A nanobody against a cyanobacterial sugar ABC transporter permease

The target is a protein from Cyanophyceae annotated as a sugar ABC transporter permease, and the chain used here may be a single domain of it.

Target sequence: MTIAPNVELTFTFQDPDLSPEKQEKLTQTLWQQMRSLEGVKVDRVADPNPPEGNRALGAFLWGLLQAEVSVASLKNLFGFVGDRLGNKPIKIKAKFADGREIELEVSSREELAAAEETIKRLSQSM

Starting nanobody (VHH): QVQLQESGGGLVQAGGSLRLSCAASGSISDKVLVGWYRQAPGKQREFVAISKGGVTLYAGSVKGRFTISRDNAKNTVYLQMNSLEPEDTAVYYCNVFTPEGQYWGQGTQVTVSA

The predicted pose of the binder on its target:
């Protein structure tokens, strides 16, 4: 049995029209929902300069989520992202098993679907 | 099987423009994922642009300067490159993905002088 290689995806969905509190709530909600997806391991991105003091538990950047996902599960992950974020601007950084990296910027479901296919194709053409 | 031939590369000064063409030997419908990639000396081949079904996506480094387009009647894919910089110097490759497989062209050299 051949194990399909995982792709590391970093989603950036920071919305300057939202307050920091609303951006944090959105990020936490998406993280909790994404971690329930089959074949997806998702984490929040730690703040490299976390606030000091006793309130710094789990200091993480809002508007960023990082996922490790199998090629087979890309459709589920991208379908979820499309359903939740719709036509909002999303930056996607993909890192492949061979070390290649790409960045894509999408702002529609159609662009998100094209990004999914591109990432799938690149992961299969090592 | 599909054969691809790039053309339009050359030497251009920074700030200039070039238009690359990629002629395909077979039909390239809107369902075919087409794209441009580039490889600079000593670097891995990197994504530049793709087109499928009227949708285009670009690498962040070229967005706003490069435009992918296609003429399905001529089985040709284009890359309009504006505001060229020396960092754009590379061999540019056309790529198509069909149900039968993935196909690459031989590449065309683009050299941007300071």
């Amino acid at each position: 049995m051949t194990i399909a290689p995982n792709v590391e995806l970093t989603f950036t969905f920071q919305d300057p029209d939202l307050s920091p509190e609303k951006q944090e709530k959105l990020t936490q909600t998406l993280w909790q929902q994404m971690r329930s997806l089959e074949g997806v391991k998702v984490d929040r991105v730690a703040d490299p300069n976390p606030p000091e003091g006793n309130r710094a538990l789990g200091a993480f950047l809002w508007g960023l989520l990082q996922a490790e996902v199998s090629v087979a599960s890309l459709k589920n992950l991208f379908g979820f992202v499309g359903d939740r974020l719709g036509n909002k601007p999303i930056k996607i950084k993909a890192k492949f098993a061979d070390g290649r990296e790409i960045e894509l910027e999408v702002s529609s479901r159609e662009e998100l679907a094209a990004a999914e296919e591109t990432i799938k194709r690149l992961s299969q053409s090592m | 099987q599909v054969q691809l031939q790039e053309s339009g590369g050359g030497l251009v000064q920074a700030g200039g423009s070039l238009r690359l063409s990629c002629a395909a030997s077979g039909s390239i419908s809107d369902k075919v994922l087409v794209g441009w990639y580039r490889q600079a000396p000593g670097k891995q081949r990197e994504f530049v642009a793709i087109s499928k079904g009227g949708v285009t996506l670009y690498a962040g480094s070229v967005k706003g300067r490069f435009t992918i387009s296609r003429d399905n009647a001529k089985n040709t894919v284009y890359l309009q490159m504006n505001s060229l910089e020396p960092e754009d110097t590379a061999v540019y490759y056309c790529n198509v993905f069909t149900p039968e497989g993935q196909y690459w062209g031989q590449g065309t050299q683009v050299t941007v002088s300071a």

The site combines a strand, Glu101 to Val106, with a helical face running from Glu110 to Ser125. Glutamates and Arg121 lie among nonpolar residues such as Ile102, Leu104, Ala114, Ala115 and Leu122. Both chains are numbered sequentially, without an antibody numbering scheme. All structures and binding outcomes here are computed predictions, with no experimental measurement behind them.

At the start, the nanobody's CDR loops lie along the helix. From its framework, Tyr37 touches target Leu122, Gln44 touches Arg100, Phe47 rests on Ile102 and Leu104, and Lys63 forms a salt bridge with Glu105. Every mutation below is in the nanobody.

Step 1. K31D+Q102S changes CDR1 Lys31, which has no stable contact with the target, and CDR3 Gln102, which only grazes target Ser125. The pair is predicted to be helpful and is carried forward. Asp31 likewise makes no lasting contact, and Ser102 still brushes Ser125. The contacts do not explain the gain, and neither mutation can be credited separately.

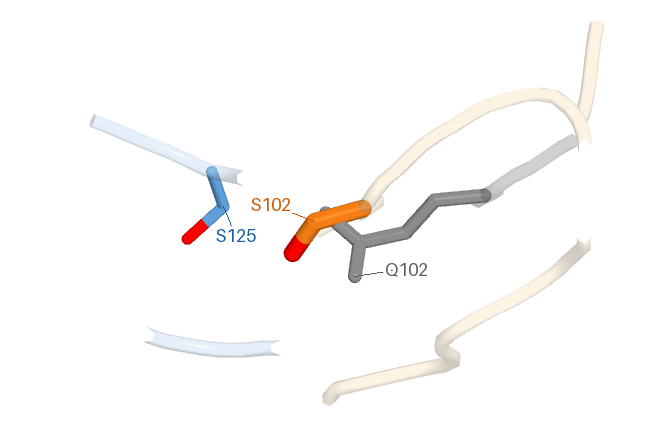
Q102S beside target Ser125, with the old side chain in gray, the new one in orange and the target in blue. The close-ups each come from a single predicted structure, whose polar contacts are dashed; only those that persist from model to model count as bonds in the text.

Step 2. L57F replaces a CDR2 leucine that lies against target Val106, Glu111, Ala114 and Ala115, where strand and helix meet. The change is predicted to be very harmful, and the leucine stays. The variant has no reliable placement on the target. Phenylalanine preserves the nonpolar character, so the likelier difficulty is fitting a broad, rigid ring with the rest of the interface as it stands.

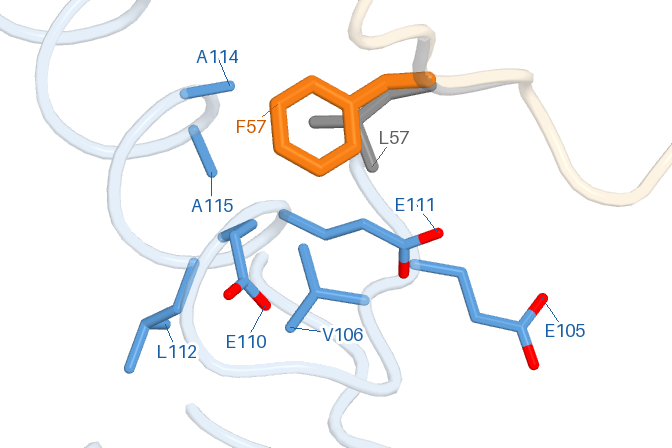
L57F laid onto the earlier design's pose, with target Val106, Glu111, Ala114 and Ala115 among the residues drawn.

Step 3. V55R alters the CDR2 valine that rests on target Glu110 and Glu111. By prediction this is strongly harmful, and it is dropped. Arginine might seem a natural partner for the glutamates, but no dependable complex emerges. The position may need a compact side chain more than a complementary charge.

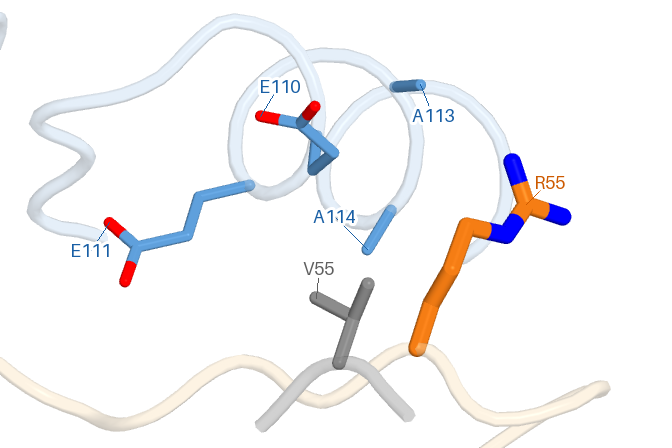
V55R near target Glu110, Glu111, Ala113 and Ala114.

Step 4. K52R+T56I changes two CDR2 residues. Lys52 lies along target Glu117 and forms a salt bridge with it, while Thr56 just reaches Glu111. The combination is predicted to be very harmful and is set aside. Its binding geometry is uncertain. Retaining a positive charge at 52 is not enough in this pair, although either the bulkier arginine tip or the loss of the threonine hydroxyl could be responsible.

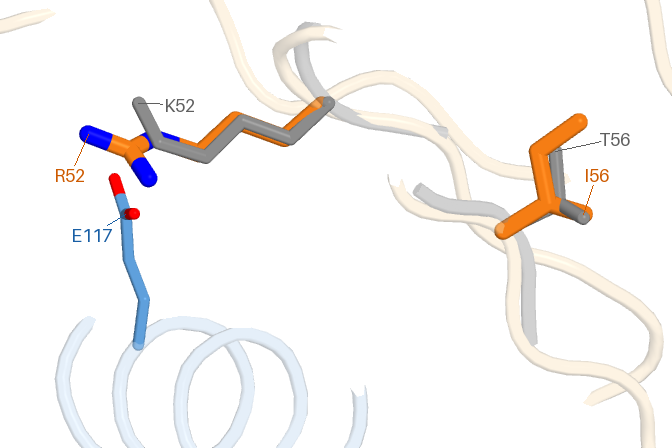
K52R+T56I laid onto the earlier design's pose, with target Glu117.

Step 5. K52H+Y58F+F97Q replaces the lysine paired with target Glu117, a CDR2 tyrosine with no persistent target contact, and the CDR3 phenylalanine that leans on Arg121. The set is predicted to be harmful, so the step 1 design remains the best so far. No placement can be trusted. Histidine is shorter than lysine and mostly neutral, and glutamine offers less nonpolar surface than phenylalanine, but their effects cannot be separated from each other or from Y58F.

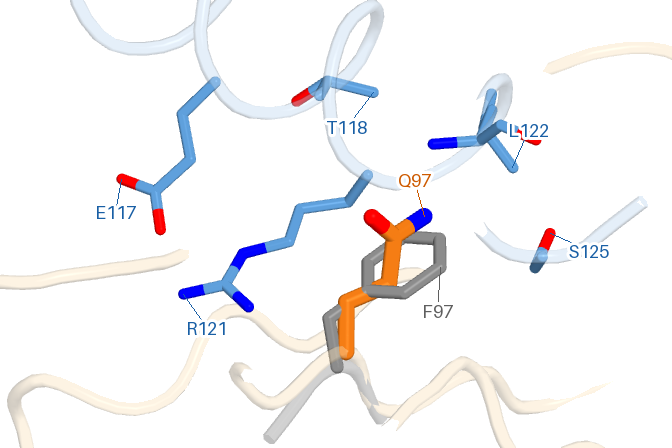
F97Q laid onto the earlier design's pose, with target Glu117, Thr118, Arg121, Leu122 and Ser125.

Step 6. V55F+L57F puts rings in place of the valine on target Glu110 and Glu111 and the leucine on Val106, Glu111, Ala114 and Ala115. The predicted effect is severely harmful, and neither is kept. The nanobody again lacks a well-defined position, possibly because the loop is crowded against the helix. Since L57F alone already does this, the step says little about Phe55 itself.

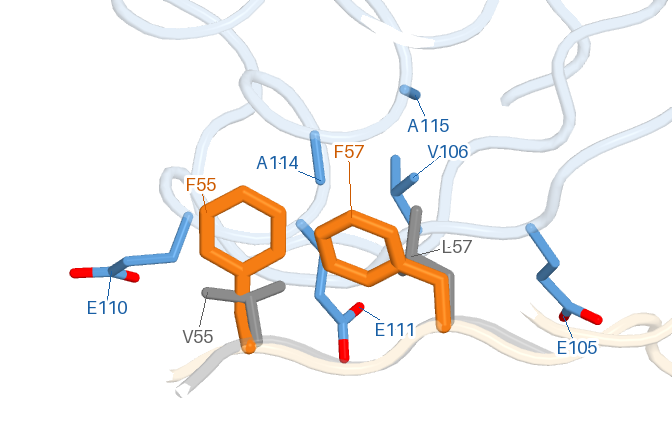
V55F+L57F laid onto the earlier design's pose, with target Val106, Glu110, Glu111, Ala114 and Ala115 among the residues drawn.

Step 7. V32D puts a carboxylate in place of a CDR1 valine that has no regular contact with the target. It is predicted to be helpful, and the variant becomes the best design so far. Asp32 makes no regular contact either, so any effect is presumably indirect, perhaps through the shape of the loop. In this design Leu33 also reaches target Thr118, Leu57 reaches Leu104, and Phe97 reaches Leu122.

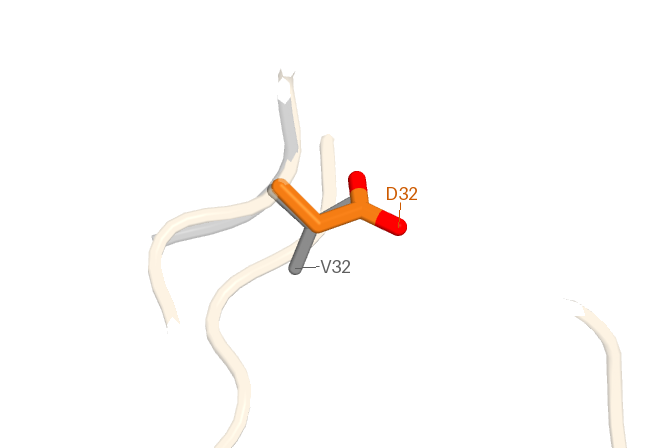
V32D, with no target residue close enough to be drawn.

Step 8. K52I exchanges the lysine that pairs with target Glu117 for a branched hydrocarbon. This is predicted to be very harmful, and Lys52 is retained. Ile52 sits on Ala114 instead of Glu117, and nanobody Val55 also picks up Ala114. Meanwhile Leu33 leaves Glu117, and the backbone hydrogen bond from nanobody Thr98 to Arg121 disappears. In this setting, the new nonpolar contacts apparently do not make up for the lost salt bridge and the disturbance along the helix.

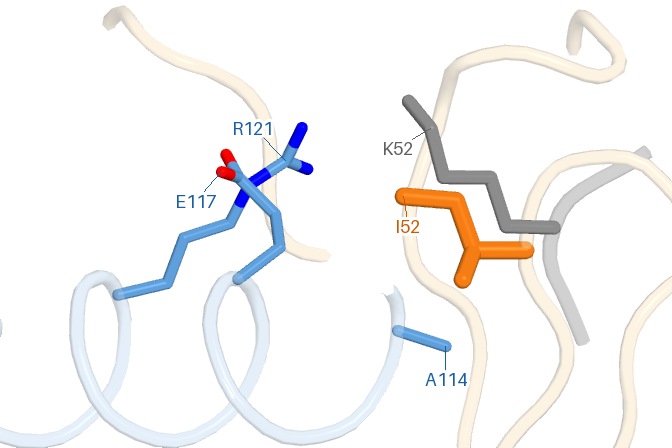
K52I with target Ala114, Glu117 and Arg121.

Step 9. G53R+L57F changes a CDR2 glycine with no consistent target contact, along with the leucine lying on target Leu104, Val106, Glu111, Ala114 and Ala115. Together they are predicted to be strongly harmful and are discarded. No credible arrangement results. Replacing glycine could strain the loop's turn, but the ring at 57 may be sufficient to account for the loss.

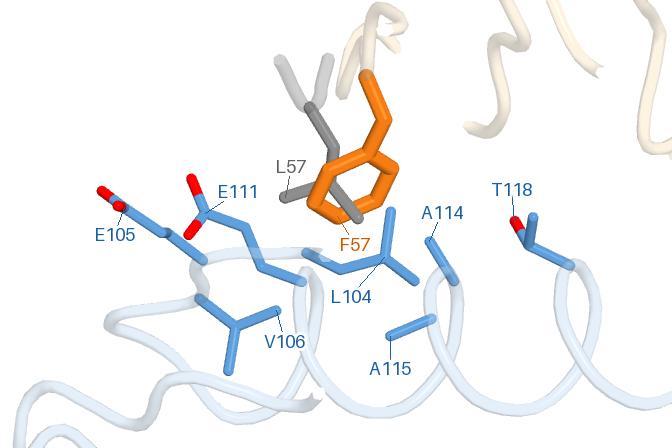
L57F with target Leu104, Val106, Glu111, Ala114, Ala115 and Thr118 among the residues drawn.

Step 10. F97L trims the CDR3 ring that now contacts target Arg121 and Leu122. The prediction is that this is very harmful, and Phe97 stays. The variant has no dependable binding mode. Leucine is still hydrophobic, which suggests that the present arrangement relies on the ring's reach or its flat face against the arginine.

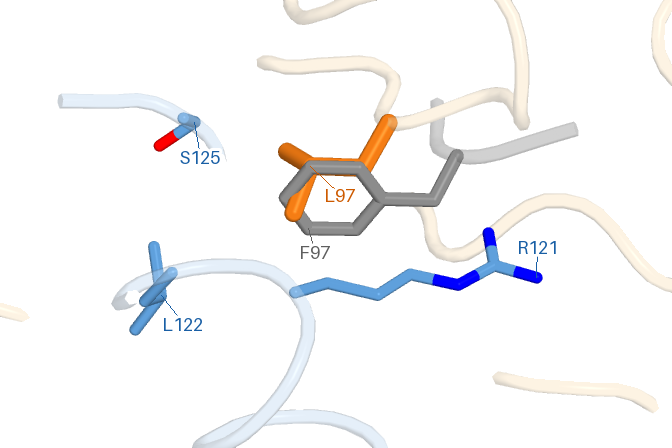
F97L beside target Arg121, Leu122 and Ser125.

Step 11. L57F is applied alone to the design carrying Asp32, in which Leu57 spans target Leu104, Val106, Glu111, Ala114 and Ala115. As in step 2, it is predicted to be very harmful and is not adopted. The complex remains ill-defined, so the change in CDR1 does not by itself appear to make room for the ring.

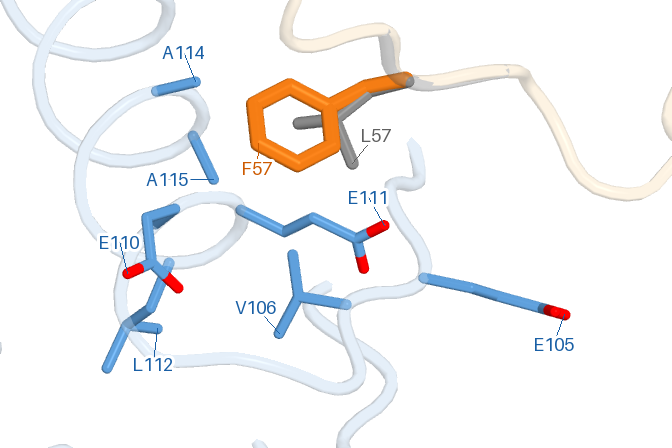
L57F laid onto the earlier design's pose, with target Val106, Glu111, Ala114 and Ala115 among the residues drawn.

Step 12. F97I substitutes a β-branched side chain for the ring on target Arg121 and Leu122. Predicted to be strongly harmful, it is left out. As with leucine, the nanobody finds no secure placement. A smaller aliphatic residue seems unable to stand in for the ring while the other contact residues are unchanged.

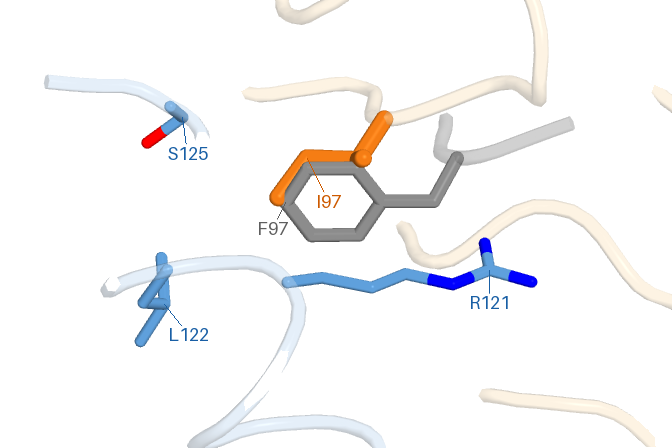
F97I beside target Arg121, Leu122 and Ser125.

Step 13. F97Y+S102R adds a hydroxyl to the ring on target Arg121 and Leu122 and replaces the CDR3 serine that skims Ser125. This pair is predicted to be very harmful, leaving the step 7 design in place. Its contacts cannot be assigned with confidence. The hydroxyl may fit poorly near Leu122, or the new arginine may be repelled by Arg121; the step does not distinguish these.

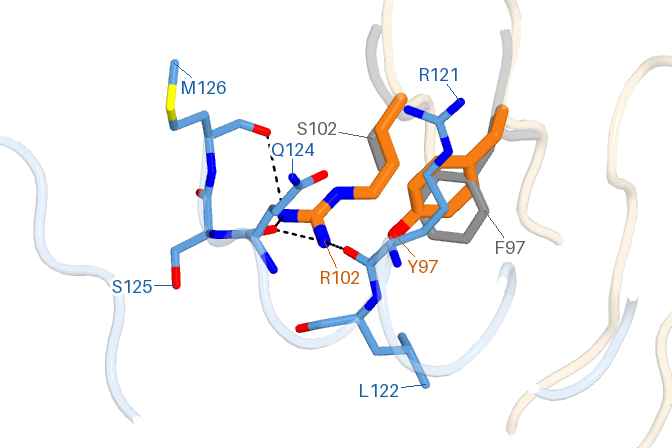
F97Y+S102R with target Arg121, Leu122, Gln124, Ser125 and Met126.

Step 14. V55L lengthens by one carbon the side chain resting on target Glu110 and Glu111. Even this modest change is predicted to be very harmful, and valine is kept. No reliable complex is found. Charged, aromatic and aliphatic replacements here have all been larger than valine and have all fared poorly, which points to a limit of size or shape.

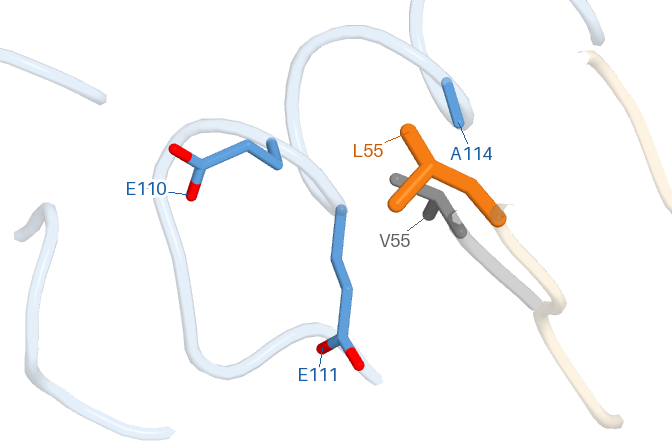
V55L near target Glu110, Glu111 and Ala114.

Step 15. L33S puts a small polar residue in place of the CDR1 leucine lying on target Glu117 and Thr118. A strongly harmful effect is predicted, so Leu33 remains. The variant's position on the target is unresolved. Serine probably leaves a gap where leucine covers the nonpolar parts of these side chains, in the middle of the helical face.

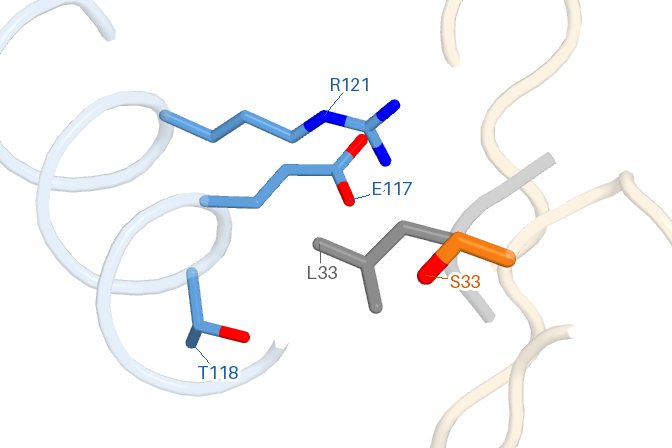
L33S with target Glu117, Thr118 and Arg121.

Step 16. K52I+L57F+F97I replaces the lysine paired with target Glu117, the leucine between strand and helix, and the ring on Arg121 and Leu122. The combination is predicted to be helpful and becomes the best design so far, although each mutation alone is predicted to be very harmful in the same background. Ile52 now lies on Glu117, without a salt bridge. Phe57 covers Leu104, Val106, Ala114 and Ala115 but not Glu111, and Ile97 touches Arg121 but not Leu122. Elsewhere, nanobody Asp31 gains a backbone hydrogen bond to Arg121, Ile50 meets Thr118, and Leu33 trades Glu117 for Arg121. Framework Tyr37 loses Leu122, and Phe47 loses Leu104. These shifts suggest that the nanobody settles differently on the helix, with smaller residues at 52 and 97 perhaps allowing a larger one at 57. No single mutation can take the credit.

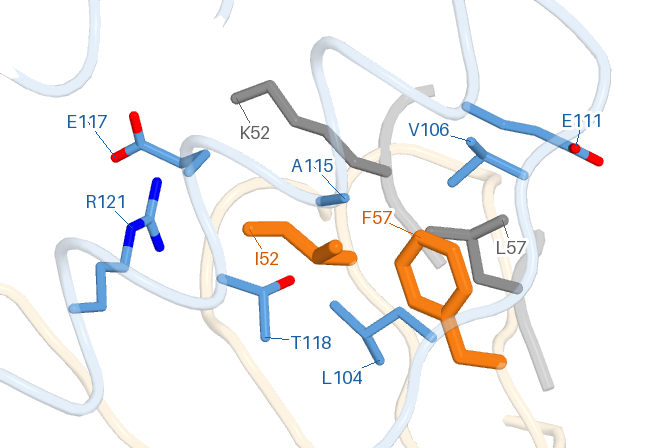
L57F and K52I with target Leu104, Val106, Glu111, Ala115, Glu117, Thr118 and Arg121.

The step 16 design is the best overall. It carries K31D+V32D+K52I+L57F+F97I+Q102S, is predicted to bind far better than the starting nanobody, and has a confidently modelled interface.

Final nanobody: QVQLQESGGGLVQAGGSLRLSCAASGSISDDDLVGWYRQAPGKQREFVAISIGGVTFYAGSVKGRFTISRDNAKNTVYLQMNSLEPEDTAVYYCNVITPEGSYWGQGTQVTVSA

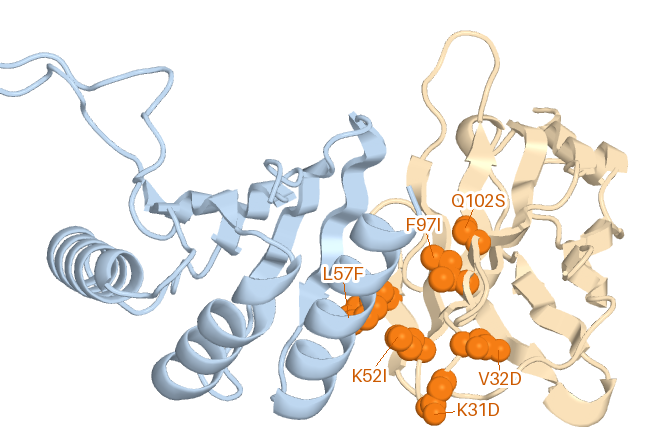
The whole final complex, with the target in pale blue, the nanobody in pale orange and the side chains that differ from the start as orange spheres.

For this target, the predictions favor a largely nonpolar binding surface, despite the site's many glutamates. Nanobody position 57 covers the patch formed by target Leu104, Val106, Ala114 and Ala115. Compact Val55 sits against Glu110, Glu111 and Ala114, while Leu33 and Ile50 cover Thr118. Target Arg121 is met by Leu33, Ile97 and a backbone hydrogen bond from Asp31. On the strand, framework Phe47 rests on Ile102 and Lys63 pairs with Glu105, though neither is tested by mutation. Aspartate at 32 is also favored, for reasons the contacts do not reveal.

Positions 52, 57 and 97 are best chosen as a set. Lys52, Leu57 and Phe97 form one workable combination, and Ile52, Phe57 and Ile97 form a better one by prediction. The predictions argue against moving just one of these toward the second set, enlarging Val55, shrinking Leu33 to serine, or adding arginine simply because glutamates are nearby.